# Side-chain replacements in a nanobody against a PemK/MazF toxin

The target is a type II toxin-antitoxin system PemK/MazF family toxin from Lactobacillus.

Target sequence: MKAYPKQGDFVFMDAEPHAGHEIGGHDPENQNDRRPYLVLSKEVFNYKTGLVHAMAISSKVKESPFRERIIDFESGINGDLLLTQIPEYDFEARRGEIVGHIKDQGKLDKVLAVFLSEFR

Starting nanobody, numbered sequentially along the chain: QVQLVESGGALVQPGGSLRLSCAASGFTFSDSNMRWYRQAPGKEREWVAGIMAGDSSTSYEDSVEGRFTISRDDARNTVYLQMNSLKPEDTAVYYCTKGPWSTSSDYGHNYWGQGTQVTVSS

A model of the two together, with the target as the first chain:
């Protein structure tokens, strides 16, 4: 049985193709279509649909109201969560790979609240 | 091809010191976050220490903090683990790993070395 991600997992997925203001792969011009994401959708949704809602992470760090700093030494993730970049992706079709799980529950709760606030 | 080769494992007495090295090739080392893991017999692999590319910031598992020091030499593509005040509980195979964070073709994958045995015993 394939493992499906759960809320709070760090995953890598293909971010290409992308369009317009969507963030794409890390370096698609040098054949690196991959990008890390923090999974926000719950395991039951992910398992039943084969999809995830996941917030993109950029290795570029800068101060912005649209970014939240994320560091996870166990997975090696180091960058900014992009609060406006939360695609719905087919995990398997985007060659999804689980690489860790967030330890900072407060950070997860914060970015979930930001995501929810876009709909209330 | 990514290669990670750990060395420096040995048999040491409690209270002793040891320095592990991990020689890296096949990727842009200076852009990669590096980590040490260990696996004791009959136990799952556990994270020991990590060091970030760029600012070289570090973090440690609680039981080794203050005793172990992770460092990197980007010019020599090498990560180190200085282990002081060794205890029998530190007995394990130590693995260096390249995390999934890179600017090049290896983005999105963890790579592991073959490991080096550290044994702390009287």
């Amino acid at each position: 049985m394939k493992a499906y991600p759960k809320q709070g997992d760090f995953v890598f997925m293909d971010a290409e193709p992308h369009a317009g203001h969507e963030i794409g792969g890390h370096d698609p011009e040098n054949q690196n279509d991959r990008r890390p994401y923090l999974v926000l959708s719950k395991e039951v949704f992910n398992y039943k649909t084969g999809l995830v809602h996941a917030m993109a992470i950029s290795s570029k760090v800068k101060e912005s109201p649209f970014r939240e700093r994320i560091i996870d030494f166990e997975s090696g993730i180091n960058g900014d969560l992009l609060l406006t970049q939360i695609p719905e992706y087919d995990f398997e079709a985007r060659r999804g790979e689980i690489v860790g799980h967030i330890k900072d529950q407060g950070k997860l709760d914060k970015v979930l609240a930001v995501f929810l606030s876009e709909f209330r | 091809q990514v290669q990670l080769v750990e060395s420096g494992g040995a048999l040491v007495q409690p209270g002793g010191s040891l320095r592990l090295s991990c020689a890296a090739s096949g990727f842009t080392f200076s852009d990669s976050n590096m980590r040490w893991y260990r696996q004791a017999p009959g136990k799952e692999r556990e994270w020991v220490a990590g060091i970030m590319a760029g600012d070289s910031s570090t973090s440690y598992e609680d039981s080794v903090e203050g005793r172990f020091t992770i460092s990197r030499d980007d010019a020599r593509n090498t990560v180190y683990l200085q282990m002081n005040s060794l205890k029998p509980e530190d007995t394990a195979v130590y693995y260096c790993t390249k995390g999934p964070w890179s600017t090049s073709s290896d983005y999105g994958h963890n790579y592991w070395g073959q490991g080096t045995q550290v044994t702390v015993s009287s």

All structures and binding effects are computed rather than measured, and may be mistaken.

## CDR2 and target F73

Computationally, the binder carrying S57E and H109R binds less favorably than the starting design, which is retained. Originally, S57 in CDR2 grazes target F73, and H109 in CDR3 hydrogen-bonds to target E97. The variant has no reliable modelled position, so its contacts cannot show which new charge matters.

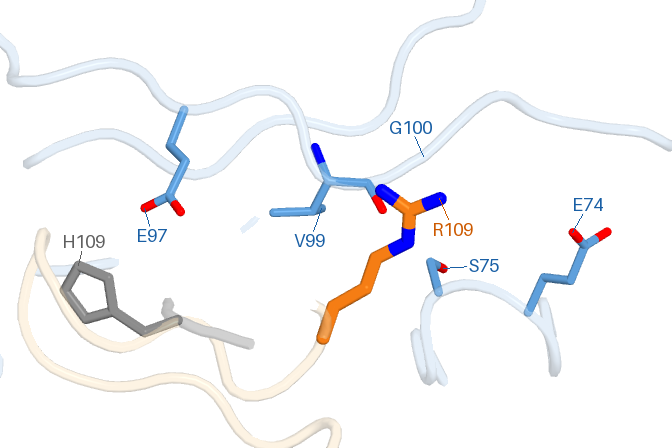
H109R overlaid on the earlier pose near target E74, E97 and V99, with the old side chain gray, the new one orange and target residues blue. Here and below, any dashes link polar atoms that lie close in one sampled model; the text goes by what most predictions agree on, which may be fewer bonds.

With S59G applied, predicted binding is enhanced, and this becomes the best design so far. Serine in CDR2 rests against target F73, whereas glycine hardly reaches it. Removing the side chain may let neighbors settle closer: binder W47, M52 and W101 gain contact with target K103, G76 and F12, respectively, although binder R35 leaves target S75.

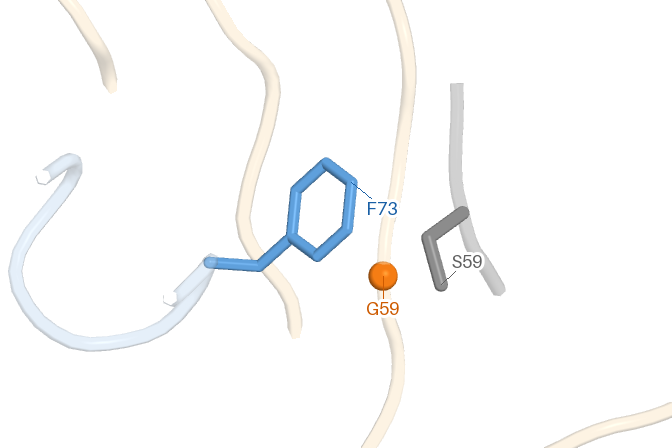
S59G beside target F73.

Replacement G50L sharply decreases predicted affinity relative to the best design so far. G50 in CDR2 lies just within reach of target F73, and the leucine variant cannot be placed with confidence. A light glycine contact may mark a space too tight for a branched side chain.

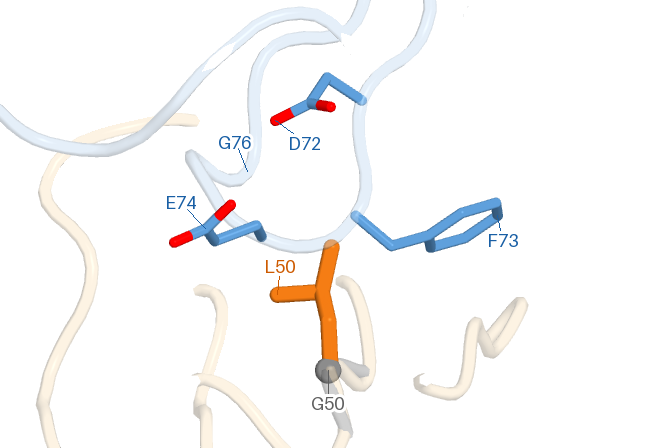
G50L overlaid on the earlier pose near target D72, F73, E74 and G76.

## The surface around target F12 and G76

As for P100A, predicted binding is essentially unaffected, and proline stays. P100 in CDR3 lies against target F12 and V99. Alanine keeps only the F12 contact, and binder W101 loses its contact with target G76. A small nonpolar group apparently suffices here.

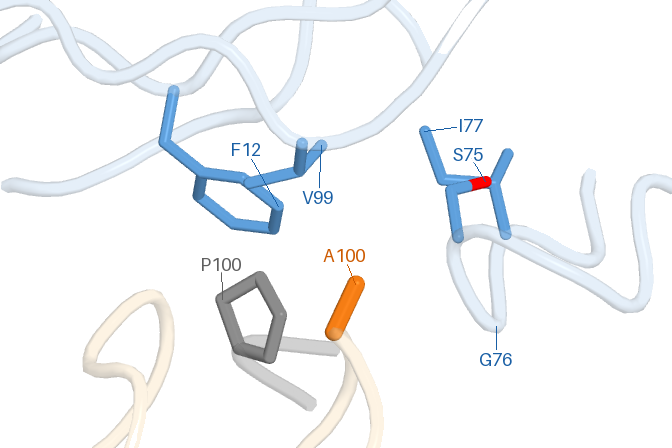
P100A near target F12, G76 and V99.

Benchmarked against the best design so far, P100Y ranks about equally for predicted binding and is not adopted. Tyrosine keeps target F12 and V99 and adds S75, while the binder's S104 backbone bonds to target N32. These gains may be offset as binder W47 loses target K103 and binder Y107 loses target H26.

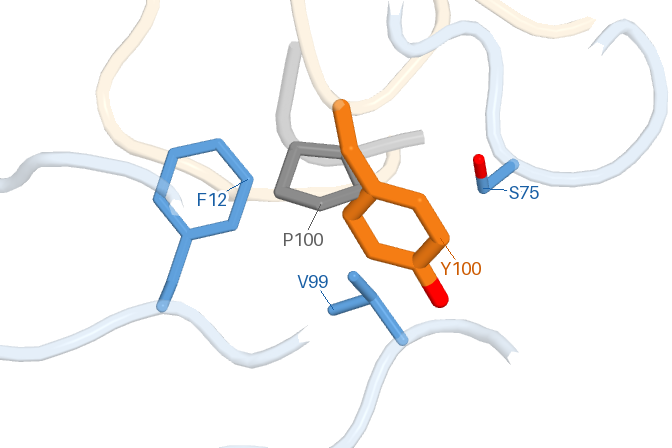
P100Y near target F12, S75 and V99.

The complex bearing N33T and G99A is predicted to be tighter, and both replacements carry forward. In CDR1, threonine still packs against target G76 but gives up asparagine's hydrogen bond to that backbone. In CDR3, alanine brushes target E74, S75 and G76, where glycine makes no lasting contact. Binder Y107 loses contact with target N32. The added methyl groups may improve the fit, but neither replacement can be credited alone.

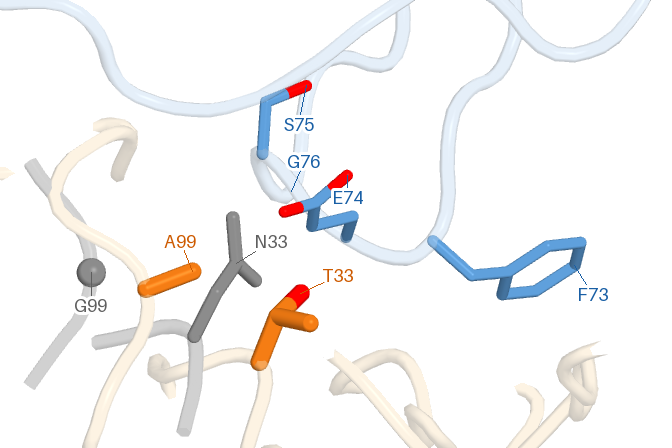
N33T and G99A beside target F73, E74, S75 and G76.

## Around the target's F73–S75 loop

In the calculations, the binder carrying G59D and Y107V binds far less favorably than the best design so far. No dependable complex emerges. Aspartate would bring charge to glycine's place beside nonpolar target F73, while valine in CDR3 may be too short to reproduce tyrosine's packing against target R34.

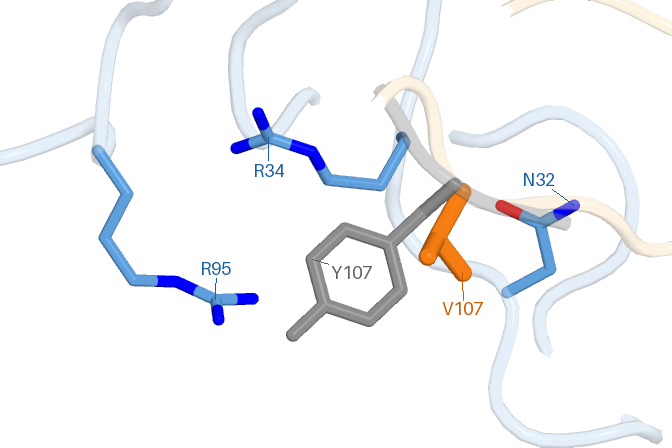
Y107V near target N32, R34 and R95.

With G59L applied, binding is expected to be greatly reduced. Leucine might seem a natural partner for target F73, which glycine only skims, yet the variant finds no convincing orientation. Since glycine also outranks serine, space probably matters more here than hydrophobicity.

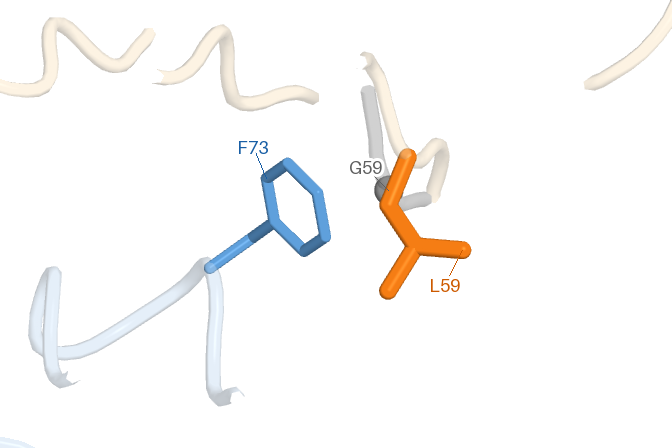
G59L beside target F73.

Replacements G50Y and T103H greatly decrease computed affinity and leave the binding geometry uncertain. Beforehand, binder T103 in CDR3 has no persistent target contact, while G50 grazes target F73. Crowding by tyrosine would agree with the G50L result, although histidine may contribute.

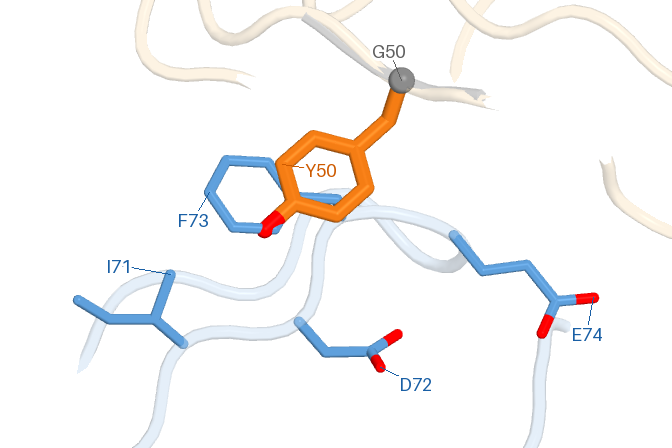
G50Y overlaid on the earlier pose near target I71, D72, F73 and E74.

With R35Y, predicted binding suffers badly. R35 in CDR1 lies along target E74 and hydrogen-bonds to its backbone, an arrangement suited to a long, positive side chain. The variant yields no trustworthy structure, but a rigid, neutral ring plausibly cannot do the same job.

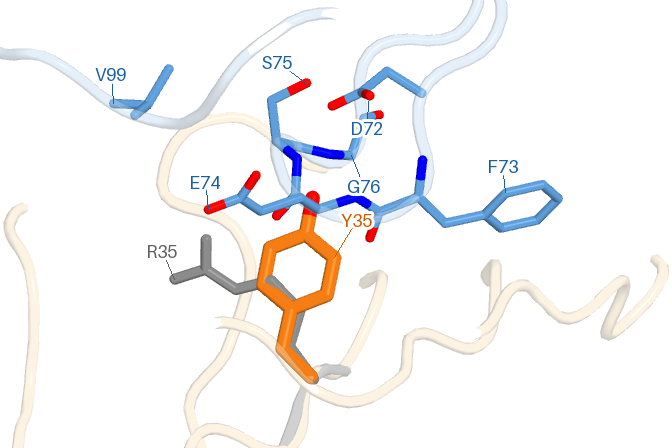
R35Y overlaid on the earlier pose near target F73, E74, S75 and V99.

Against the best design so far, the variant with G59F and N110V ranks far lower for predicted binding. Binder G59 lightly touches target F73, as N110 in CDR3 does target I98, and the new contacts are unresolved. Bulk at position 59 is again suspect, though losing the polar asparagine could also matter.

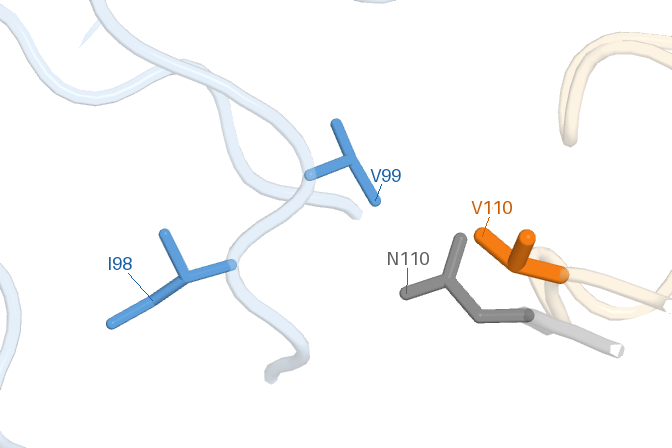
N110V beside target I98 and V99.

The complex bearing T33Q and T58W is predicted to be much looser, with no well-defined arrangement. Binder T33 sits against target G76, and T58 in CDR2 skims target F73. Both replacements add bulk, so either could obstruct the approach to this loop.

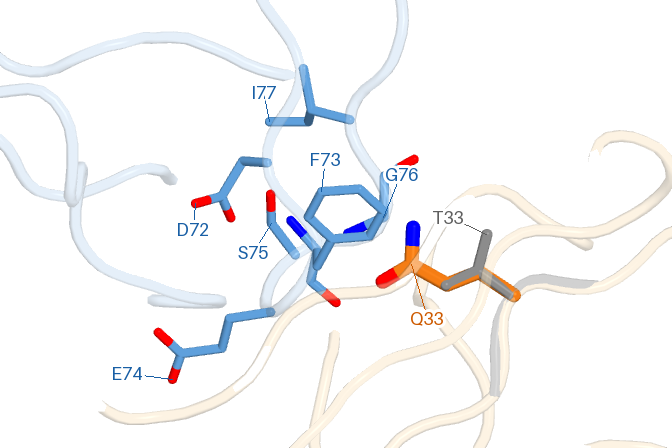
T33Q overlaid on the earlier pose near target D72 through I77.

## Between target E74 and E97

Computationally, the binder carrying R35K and H109R binds less favorably than the best design so far. Lysine keeps the bond to the backbone of target E74 but loses arginine's packing. Binder Y37 also loses its hydrogen bond and packing with E74, and binder W47 leaves target K103. R109, like histidine, only brushes target E97. Despite gains elsewhere, positive charge near these glutamates appears insufficient.

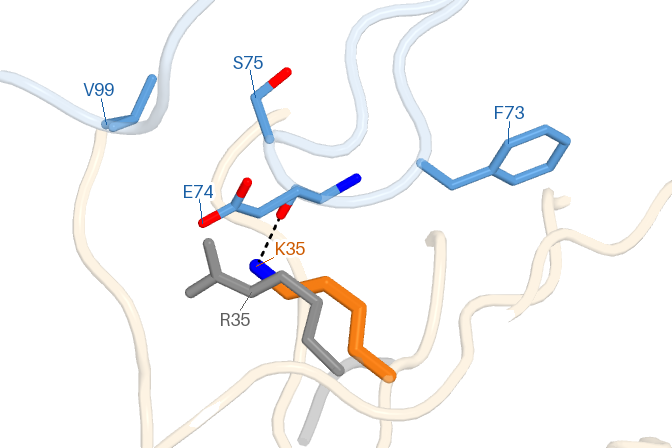
R35K near target F73, E74, S75 and V99.

With P100M applied, modelled binding is greatly reduced. Methionine retains target F12 and V99 and reaches E97, but binder R35 and Y37 lose their packing against target E74, and Y37 loses its hydrogen bond. Size alone is an unlikely cause, since tyrosine is tolerated, albeit before N33T and G99A. Methionine may instead shift the binder away from E74.

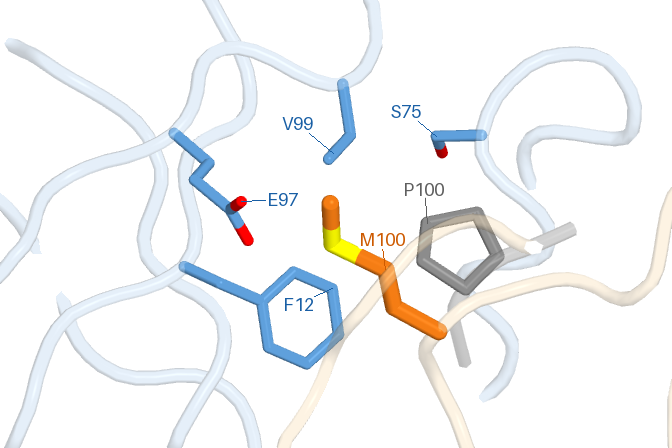
P100M near target F12, S75, E97 and V99.

## CDR2 and the neighboring loops

Replacements S57Y and G59F sharply lower predicted affinity. Binder S57 rests against target F73, with G59 just touching it. The new rings might be expected to stack there, but no credible complex forms in the model. Crowding at position 59 could suffice, leaving the effect of Y57 unknown.

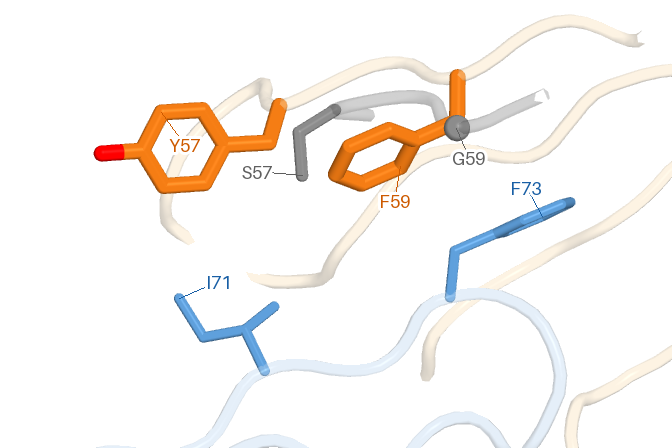
S57Y and G59F beside target I71 and F73.

In the case of M52N and H109K, predicted binding suffers severely, and the binder's placement is unclear. M52 in CDR2 covers target F73 and G76, nonpolar packing that a shorter, polar asparagine would probably sacrifice. Binder H109 only grazes target E97, but its replacement may share responsibility.

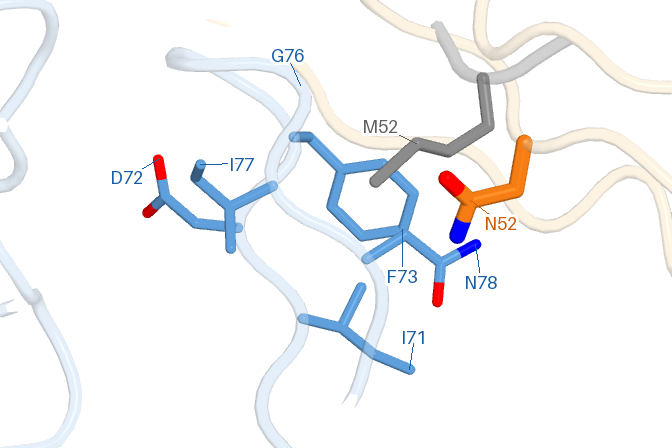
M52N near target F73, G76 and N78.

Compared with the best design so far, the variant with T33N and T58L ranks lower for predicted binding. Asparagine trades threonine's packing against target G76 for a bond to its backbone, while L58, like T58, scarcely meets target F73. Binder R35 and Y37 lose packing against target E74, and Y37's hydrogen bond moves to that residue's backbone. This looser hold may explain the decline.

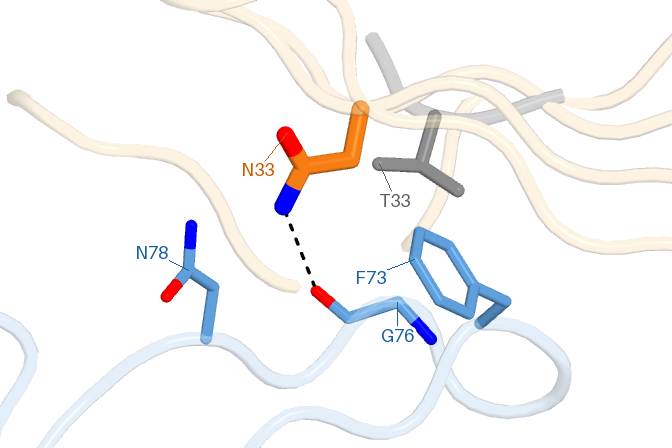
T33N near target F73, G76 and N78.

The complex bearing S57Q and S105K is predicted to be much tighter, and both replacements are kept. Glutamine preserves serine's packing against target F73. In CDR3, S105 merely brushes target H26 and N32, whereas the longer lysine lies against H26. Binder D106 gains a hydrogen bond to target N32 and binder H109 packs against target E97, although binder W101 loses target I57. Better seating of CDR3 is a plausible cause, but neither replacement is tested alone.

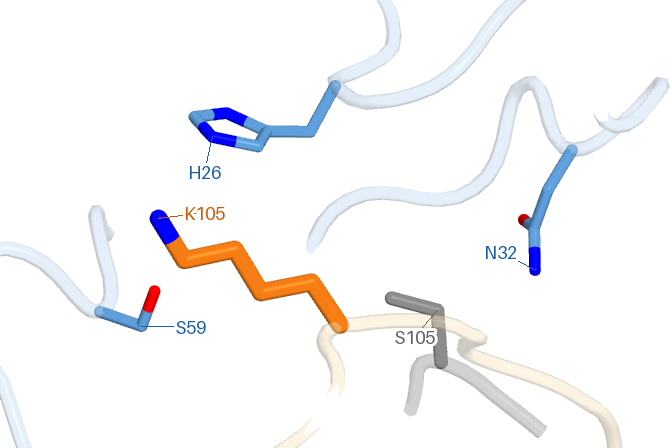
S105K near target H26, N32 and S59.

## The whole interface

The best design overall carries N33T, S57Q, S59G, G99A and S105K. It ranks far above the start for predicted binding, and its interface is modelled with moderate confidence.

Final sequence: QVQLVESGGALVQPGGSLRLSCAASGFTFSDSTMRWYRQAPGKEREWVAGIMAGDSQTGYEDSVEGRFTISRDDARNTVYLQMNSLKPEDTAVYYCTKAPWSTSKDYGHNYWGQGTQVTVSS

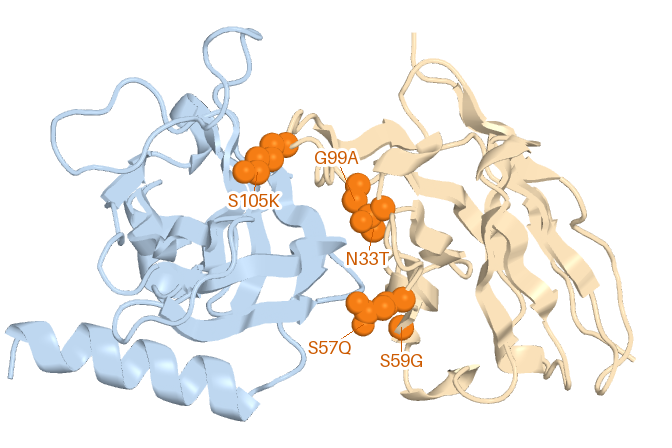
The final complex, with the target pale blue, the binder pale orange and side chains that differ from the start as orange spheres.

The predictions favor a close fit around target F73, with packing from binder W47, M52 and Q57 and room left by glycine at positions 50 and 59. At target E74, they favor the hydrogen bonds and packing of binder R35 and Y37. Near target G76, they prefer the compact binder pair T33 and A99.

In CDR3, aromatic W101 and Y107 cover target F12 and P36, although W101 is never varied and Y107 never alone. Binder K105, favored together with Q57, reaches target H26, while polar D106, H109 and N110 bond to target N32, E97 and I98.

The predictions argue against bulk at binder positions 50 and 59, tyrosine at 35 and methionine at 100. Paired replacements also suggest caution with a short polar residue at 52 or a positive charge at 109. Gaining contacts elsewhere appears to be a poor trade when it loosens the hold on target E74.